Engineer: Which surface of this Actinomycetes ornithine aminotransferase does our 64-residue minibinder cover?

The target sequence is: MSKTKDIRQSVDAELVFDPLVDATDITVHNLAGEVRLTGTVPSYLQYLEAAAAAQRVAGVTKVHNNLEVVLPPVHERDDATLAETANSVLLMNIAVPVGVEATASNGNLKLTGVVRYGSERRAAEDAVAGLTGVRGIKNKIEISDDADPVDVTLLVSDALDRNALILDDSEVVVTTDGNTVVLTGHVRTSAEHDAVIAAAWMAPGVYDVRDDLYITG

The starting binder is: GKEEKLEALEARHEAMVEEAKESFKEKAKLVGFSDEQAEEMAYQNLGLLSKYYDAIRDFIEDNL

Folding the sequences together gives this model.
């Protein structure tokens, strides 16, 4: 049987068994590891989780998330209410600097502002992603071009090299996709995983981190 | 060396925490909280600021 058929079936199975996803109206297409999701989900968090579930299936190299968020009527919110709620949540989150704002159009939030680190930009998006009424988020928060005097990535990479030499069991490959750092390969422990992820988020100019690491244990 | 890089990372983190506290106090005053209330709220939520730094520090210290 072709690997293309196995990948589609594996993604289908992953979506069906993921308790965070209602896969009833999701259709999976696969072409040589490029997976496309079409159909509907009832919330933005499910839109995000469906793509994450597909991405973690072996052989999937890219996920095109073409799902539409169709909210139950009781979860719909007008844009003024959604923006007000989003801005209240952003205000009360210590990880979100002053100057970050949300606006809403047709249930889609747009985040704007300037922050210093990608982790702050991510914190803002995460803070609002689960709000009732959100159909999508466009994160337009910019990262300032301030110099970063500490090379966190090098520090963690050095520690990983020492650990890998002793244990010969970790291999991390760092690539970029625009402003996103993509981490692939494997690490031995959760501590190694967390340090690599943290270093990526603290590196200068990084807007987003995609975690495709596997923990071998 | 490594100790100097770790000290620089700690200094950067402490500066970030102080900036975040100041930013949070500014936002809290907009809602009507006092300086004392804002400081206490920041203290209760410091973990949100240290997640990545703690992961890096702990890993590096364990591999010294």
């Amino acid at each position: 049987m072709s690997k293309t058929k196995d990948i589609r079936q594996s993604v289908d199975a992953e979506l069906v068994f993921d308790p965070l996803v209602d896969a009833t109206d999701i259709t999976v297409h696969n072409l040589a590891g490029e997976v496309r999701l079409t159909g509907t989900v009832p919330s933005y968090l499910q839109y995000l989780e469906a793509a994450a579930a597909a991405q973690r299936v072996a052989g999937v190299t890219k996920v095109h998330n073409n799902l539409e968020v169709v909210l139950p009527p009781v979860h719909e919110r007008d844009d003024a209410t959604l923006a007000e709620t989003a801005n209240s949540v952003l205000l009360m989150n210590i990880a979100v600097p002053v100057g970050v704002e949300a606006t809403a159009s047709n249930g889609n939030l747009k985040l704007t502002g300037v922050v210093r680190y990608g982790s702050e930009r991510r914190a803002a998006e995460d803070a609002v992603a689960g709000l009732t009424g959100v159909r999508g988020i466009k994160n337009k928060i910019e990262i300032s071009d301030d110099a970063d005097p500490v090379d966190v990535t090098l520090l963690v990479s050095d520690a990983l090299d020492r650990n890998a030499l002793i244990l010969d069991d970790s291999e991390v490959v760092v690539t970029t996709d625009g402003n996103t750092v993509v981490l692939t390969g494997h690490v031995r422990t959760s501590a190694e995983h967390d340090a690599v992820i943290a270093a990526a988020w603290m590196a200068p100019g990084v807007y987003d981190v995609r975690d495709d690491l596997y923990i071998t244990g | 060396g490594k100790e100097e890089k770790l000290e620089a990372l700690e200094a950067r983190h402490e500066a970030m925490v102080e900036e975040a506290k100041e930013s949070f106090k500014e936002k809290a005053k907009l809602v009507g909280f006092s300086d004392e209330q804002a400081e206490e709220m920041a203290y209760q939520n410091l973990g949100l600021l240290s997640k990545y730094y703690d992961a890096i520090r702990d890993f590096i210290e364990d591999n010294l």

Analyst: It covers two main patches. The binder's first two helices meet a helix end and loop running from target Leu90 to Val98. Its third helix and the preceding loop lie along a helical stretch from target Ala191 to Met202. All structures and effects on binding here are computed, not measured.

Engineer: Briefly, what does the binder mutation K27L do to binding?

Analyst: It is predicted to impair it severely. Lys27, in binder helix 1, hydrogen-bonds to the backbone of target Leu90, Leu91, Asn93 and Val96, and rests against Leu91 and Val98. The leucine design has no reliable placement, probably because a hydrocarbon side chain cannot supply those bonds.

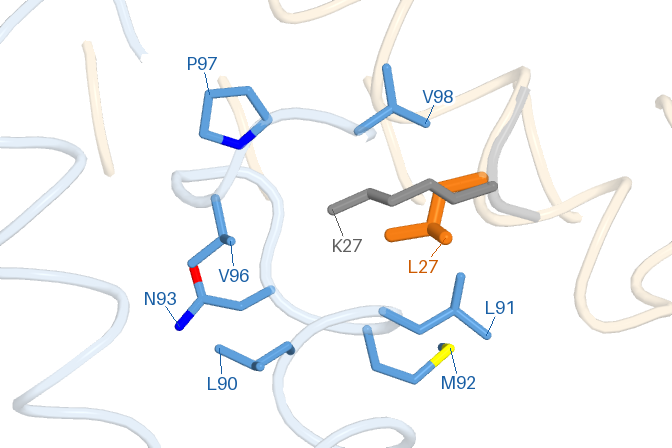
K27L overlaid on the earlier pose near target Leu90, Leu91, Asn93 and Val96, with the old side chain gray, the new one orange and target residues blue. Throughout, dashed lines are the polar contacts of just the one model drawn; only those that persist from model to model count as bonds in the text.

Engineer: Would the Y52N design outcompete the parent sequence for the target?

Analyst: Plausibly not; the predictions look evenly matched. In the binder loop, Tyr52 touches target Ser119, Ala198, Trp201 and Met202, while asparagine keeps only Ala198 and Met202. New contacts from binder Lys5, Leu9 and Arg12 may compensate.

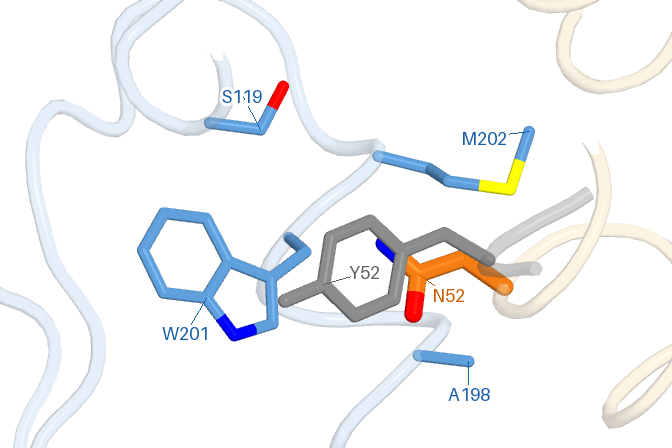
Y52N beside target Ser119, Ala198, Trp201 and Met202.

Engineer: Might L49F be expected to bind more poorly?

Analyst: Yes, much poorer binding is expected. Leu49, in binder helix 2, sits against target Ile94 and Ala95. With phenylalanine, no dependable complex emerges. Both residues are hydrophobic, so I suspect the larger, rigid ring fits badly.

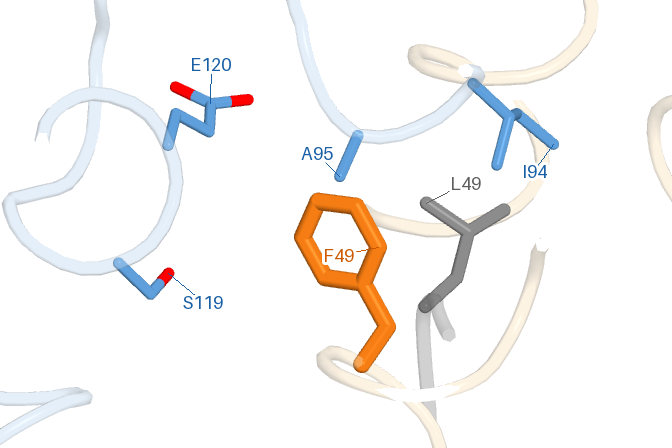
L49F with target Ile94, Ala95, Ser119 and Glu120.

Engineer: In short, how does F24V affect binding?

Analyst: It sharply impairs predicted binding. Phe24, in binder helix 1, covers target Met92 and Ile94, and the valine design cannot be placed with confidence. Valine is probably too short to span that pair, and it is also less suited to a helix.

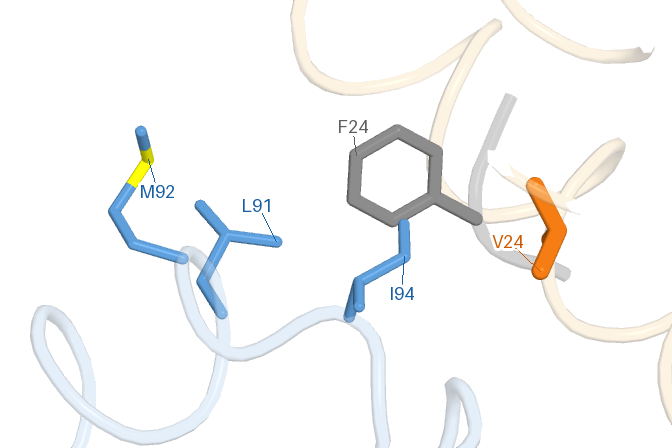
F24V near target Leu91, Met92 and Ile94.

Engineer: Would R12P outcompete the parent sequence?

Analyst: Probably not; they are modelled as about equal. Arg12, in binder helix 1, only grazes target Met202, and proline makes no lasting contact. There may be little to lose here, although proline usually strains the middle of a helix.

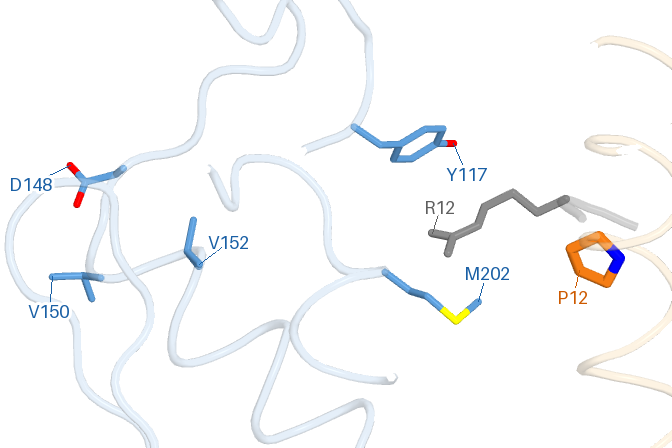
R12P with target Tyr117, Asp148, Val150, Val152 and Met202.

Engineer: Might A28M bind the target more poorly?

Analyst: No; it is predicted to bind better. Ala28, in binder helix 1, has no consistent contact, whereas methionine reaches target Leu91 and Met92. Its long, flexible side chain plausibly buries more of that hydrophobic patch. Binder Arg12 and Glu19 also gain packing against target Met202 and Arg116, respectively. A28M joins the parent sequence.

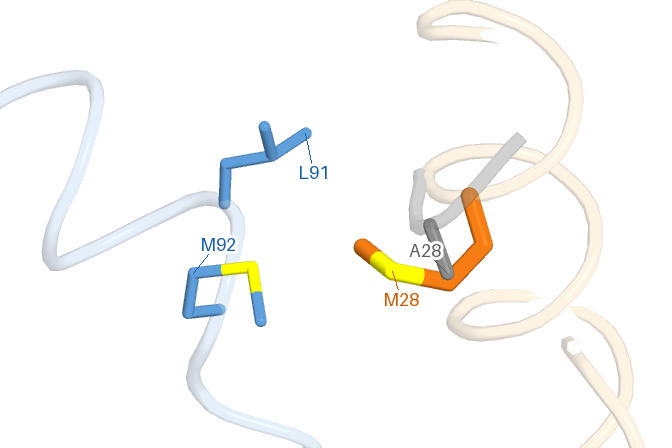
A28M beside target Leu91 and Met92.

Engineer: Briefly, L9R and binding?

Analyst: The prediction is that it impairs it. Leu9, in binder helix 1, leans on target Met202 in the parent sequence. Arginine instead lies near target Arg162, where the positive charges probably repel. Binder Tyr52 also loses target Ser119, Ala198 and Trp201, and gains elsewhere, including a hydrogen bond from binder Glu19 to target Tyr117, apparently fall short.

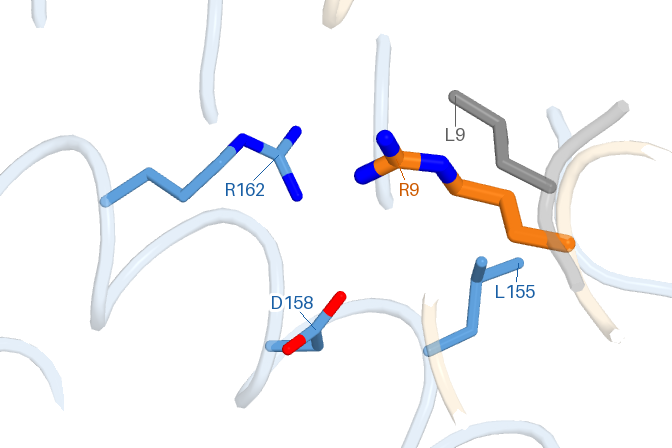
L9R near target Leu155, Asp158 and Arg162, with the old binder overlaid on the new pose.

Engineer: Would N45W beat the parent sequence to the target?

Analyst: No, it is expected to lose badly. Asn45, in binder helix 2, lies against target Ile94, and tryptophan leaves the binding arrangement uncertain. The likely reason is too little room for so large a ring system.

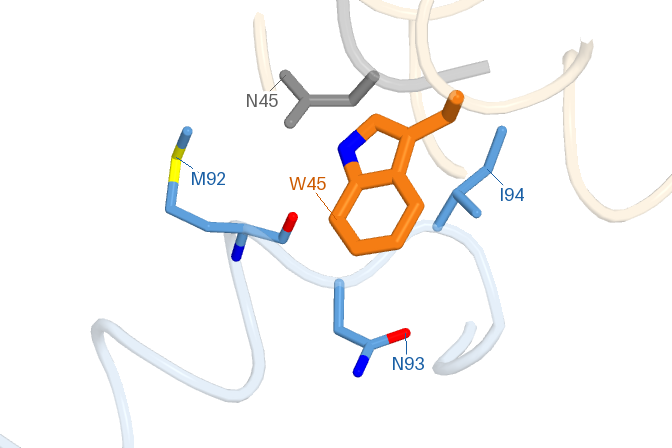
N45W with target Met92, Asn93 and Ile94.

Engineer: Should we expect poorer binding from K27W?

Analyst: Yes, far poorer binding is predicted, with no trustworthy pose. Lysine's slender chain ends in an ammonium group that can serve several backbone carbonyls of the target at once. Tryptophan, bulky and with a single ring NH, presumably cannot imitate that.

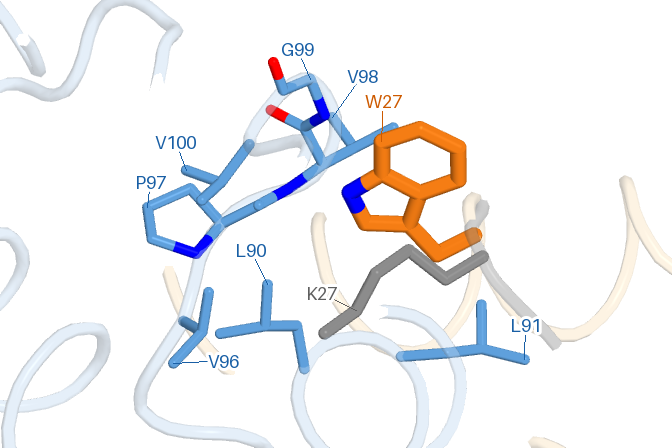
K27W overlaid on the earlier pose near target Leu90, Leu91, Val96 and Val98.

Engineer: In brief, what does M28N do?

Analyst: It greatly weakens predicted binding. Binder Met28 covers target Leu91 and Met92, while the asparagine design finds no convincing placement. Alanine is tolerated here without steady contact, so lost packing seems only part of the cause. A polar amide beside that greasy patch may carry its own cost.

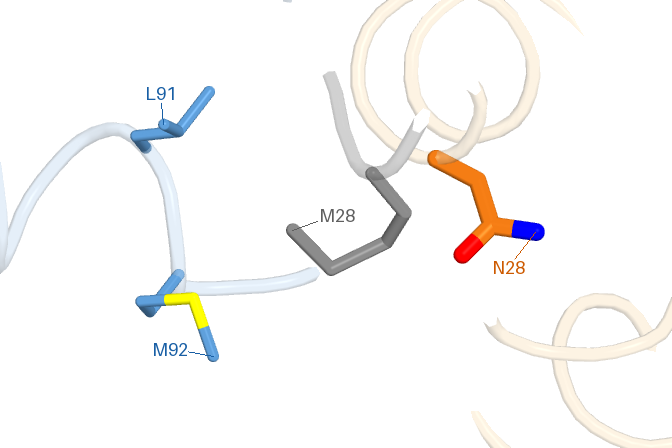
M28N beside target Leu91 and Met92.

Engineer: Would K27T outcompete the parent sequence?

Analyst: No, by the prediction it would lose. Threonine still touches target Leu91, but the backbone hydrogen bonds and the contact with target Val98 disappear, and contacts around binder Lys5 and Arg12 rearrange. The setback is smaller than with leucine or tryptophan, yet all three suggest that lysine's reach and bonding matter.

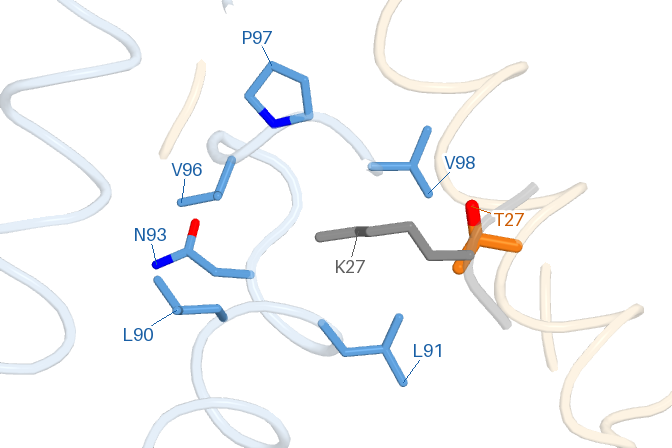
K27T with target Leu90, Leu91, Asn93, Val96 and Val98.

Engineer: Might F59Y bind more poorly?

Analyst: No; predicted binding is similar. In binder helix 3, either ring contacts target Leu165, Ala191, Glu192 and Ala195, although tyrosine gives up target Leu167. The shared aromatic ring seems to do the work, with no evident benefit from the hydroxyl.

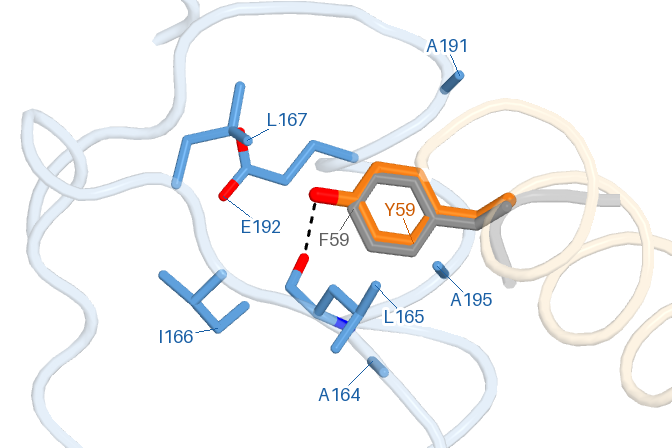
F59Y among target Leu165, Leu167, Ala191, Glu192 and Ala195.

Engineer: Briefly, L9K and binding?

Analyst: It is computed to impair it heavily. Binder Leu9 offers target Met202 a hydrophobic partner, and with lysine the pose is unresolved. Both lysine and arginine fare worse than leucine, suggesting that positive charge is unwelcome here, perhaps because of target Arg162.

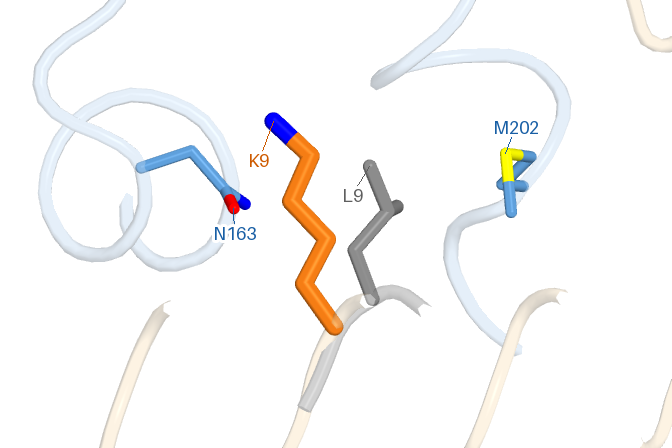
L9K overlaid on the earlier pose near target Asn163 and Met202.

Engineer: Would A55L win against the parent sequence?

Analyst: Plausibly not; their predicted binding is about level. Ala55, in binder helix 3, touches target Asp194, and leucine adds target Ala198. Elsewhere, binder Lys5 and Ile56 gain contacts while Arg12 loses its packing against target Met202. The extra reach brings no clear net gain.

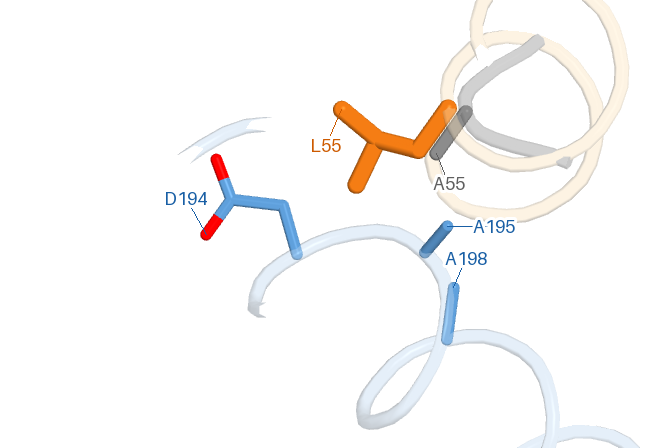
A55L beside target Asp194, Ala195 and Ala198.

Engineer: Might L64I weaken binding?

Analyst: No; it is expected to stay much the same. Leu64, the binder's terminal residue, touches target Ala164, while isoleucine has no persistent partner. That peripheral contact appears dispensable.

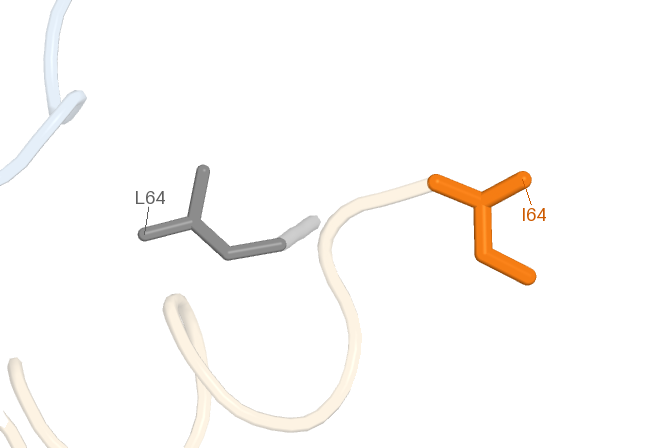
L64I with the old binder overlaid on the new pose and no target residue close enough to draw.

Engineer: In short, what does R12Q do to binding?

Analyst: It improves it, according to the prediction. Arginine and glutamine both rest against target Met202 and hydrogen-bond to its backbone, so the local contacts don't explain the gain. Elsewhere, binder Lys5 picks up target Ala164 and binder Ile56 picks up target Asn163, while binder Glu19 loses packing with target Arg116. R12Q is carried forward alongside A28M.

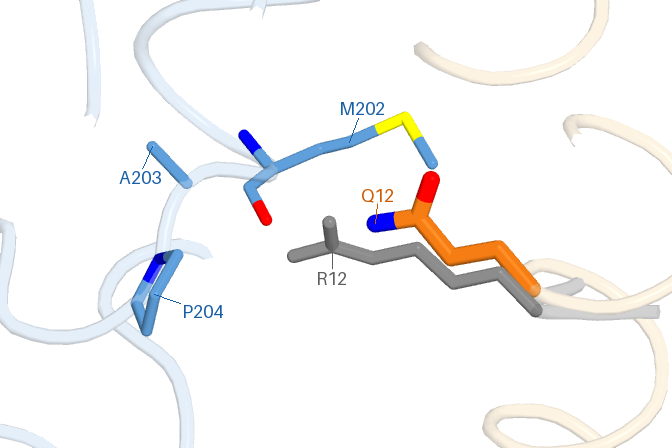
R12Q near target Met202, Ala203 and Pro204.

Engineer: Would A55P outcompete that parent sequence?

Analyst: Yes, it is predicted to, and the mutation is kept. Proline retains alanine's contact with target Asp194 and adds Ala198. Leucine reaches the same pair without benefit, though in an earlier parent sequence, so contact alone is an unlikely explanation. Position 55 lies near the start of binder helix 3, where proline's rigidity may steady the backbone.

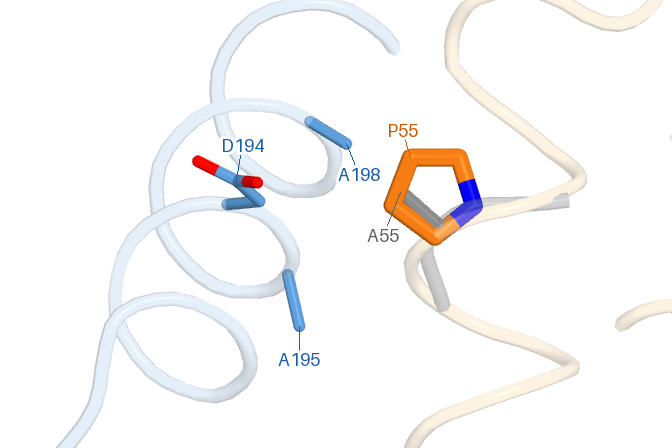
A55P beside target Asp194, Ala195 and Ala198.

Engineer: Which design ranks best overall?

Analyst: The one combining A28M, R12Q and A55P. It is predicted to bind far better than the starting binder, and its interface is modelled with confidence.

Its sequence is: GKEEKLEALEAQHEAMVEEAKESFKEKMKLVGFSDEQAEEMAYQNLGLLSKYYDPIRDFIEDNL

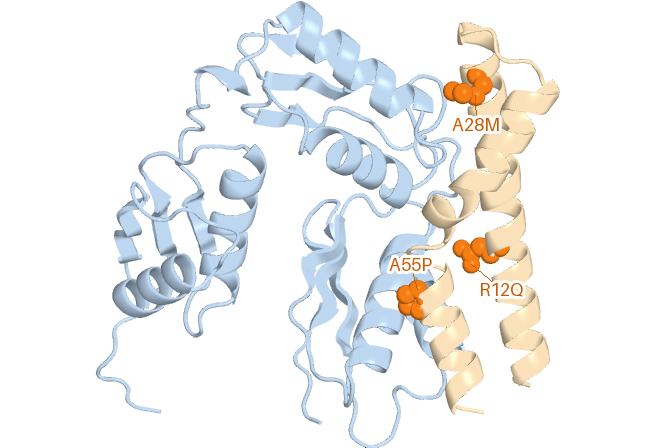
The whole final complex, with the target pale blue, the binder pale orange and the R12Q, A28M and A55P side chains as orange spheres.

Engineer: What does this target want from a binder, then?

Analyst: The predictions favor a close fit around target Leu90 to Val98. Binder Lys27 bonds to the backbone there, while Phe24, Met28 and Leu49 cover the hydrophobic side chains of target Leu91, Met92, Ile94 and Ala95. Around the target helix from Ala191 to Met202, they favor leucine at binder position 9, glutamine at 12 and proline at 55, with either phenylalanine or tyrosine at 59. Positions 52 and 64 tolerate the substitutions tried.

They disfavor replacing binder Lys27, shrinking Phe24 to valine, putting polar asparagine at 28, introducing bulky rings at 45 or 49, and placing a positive charge at 9.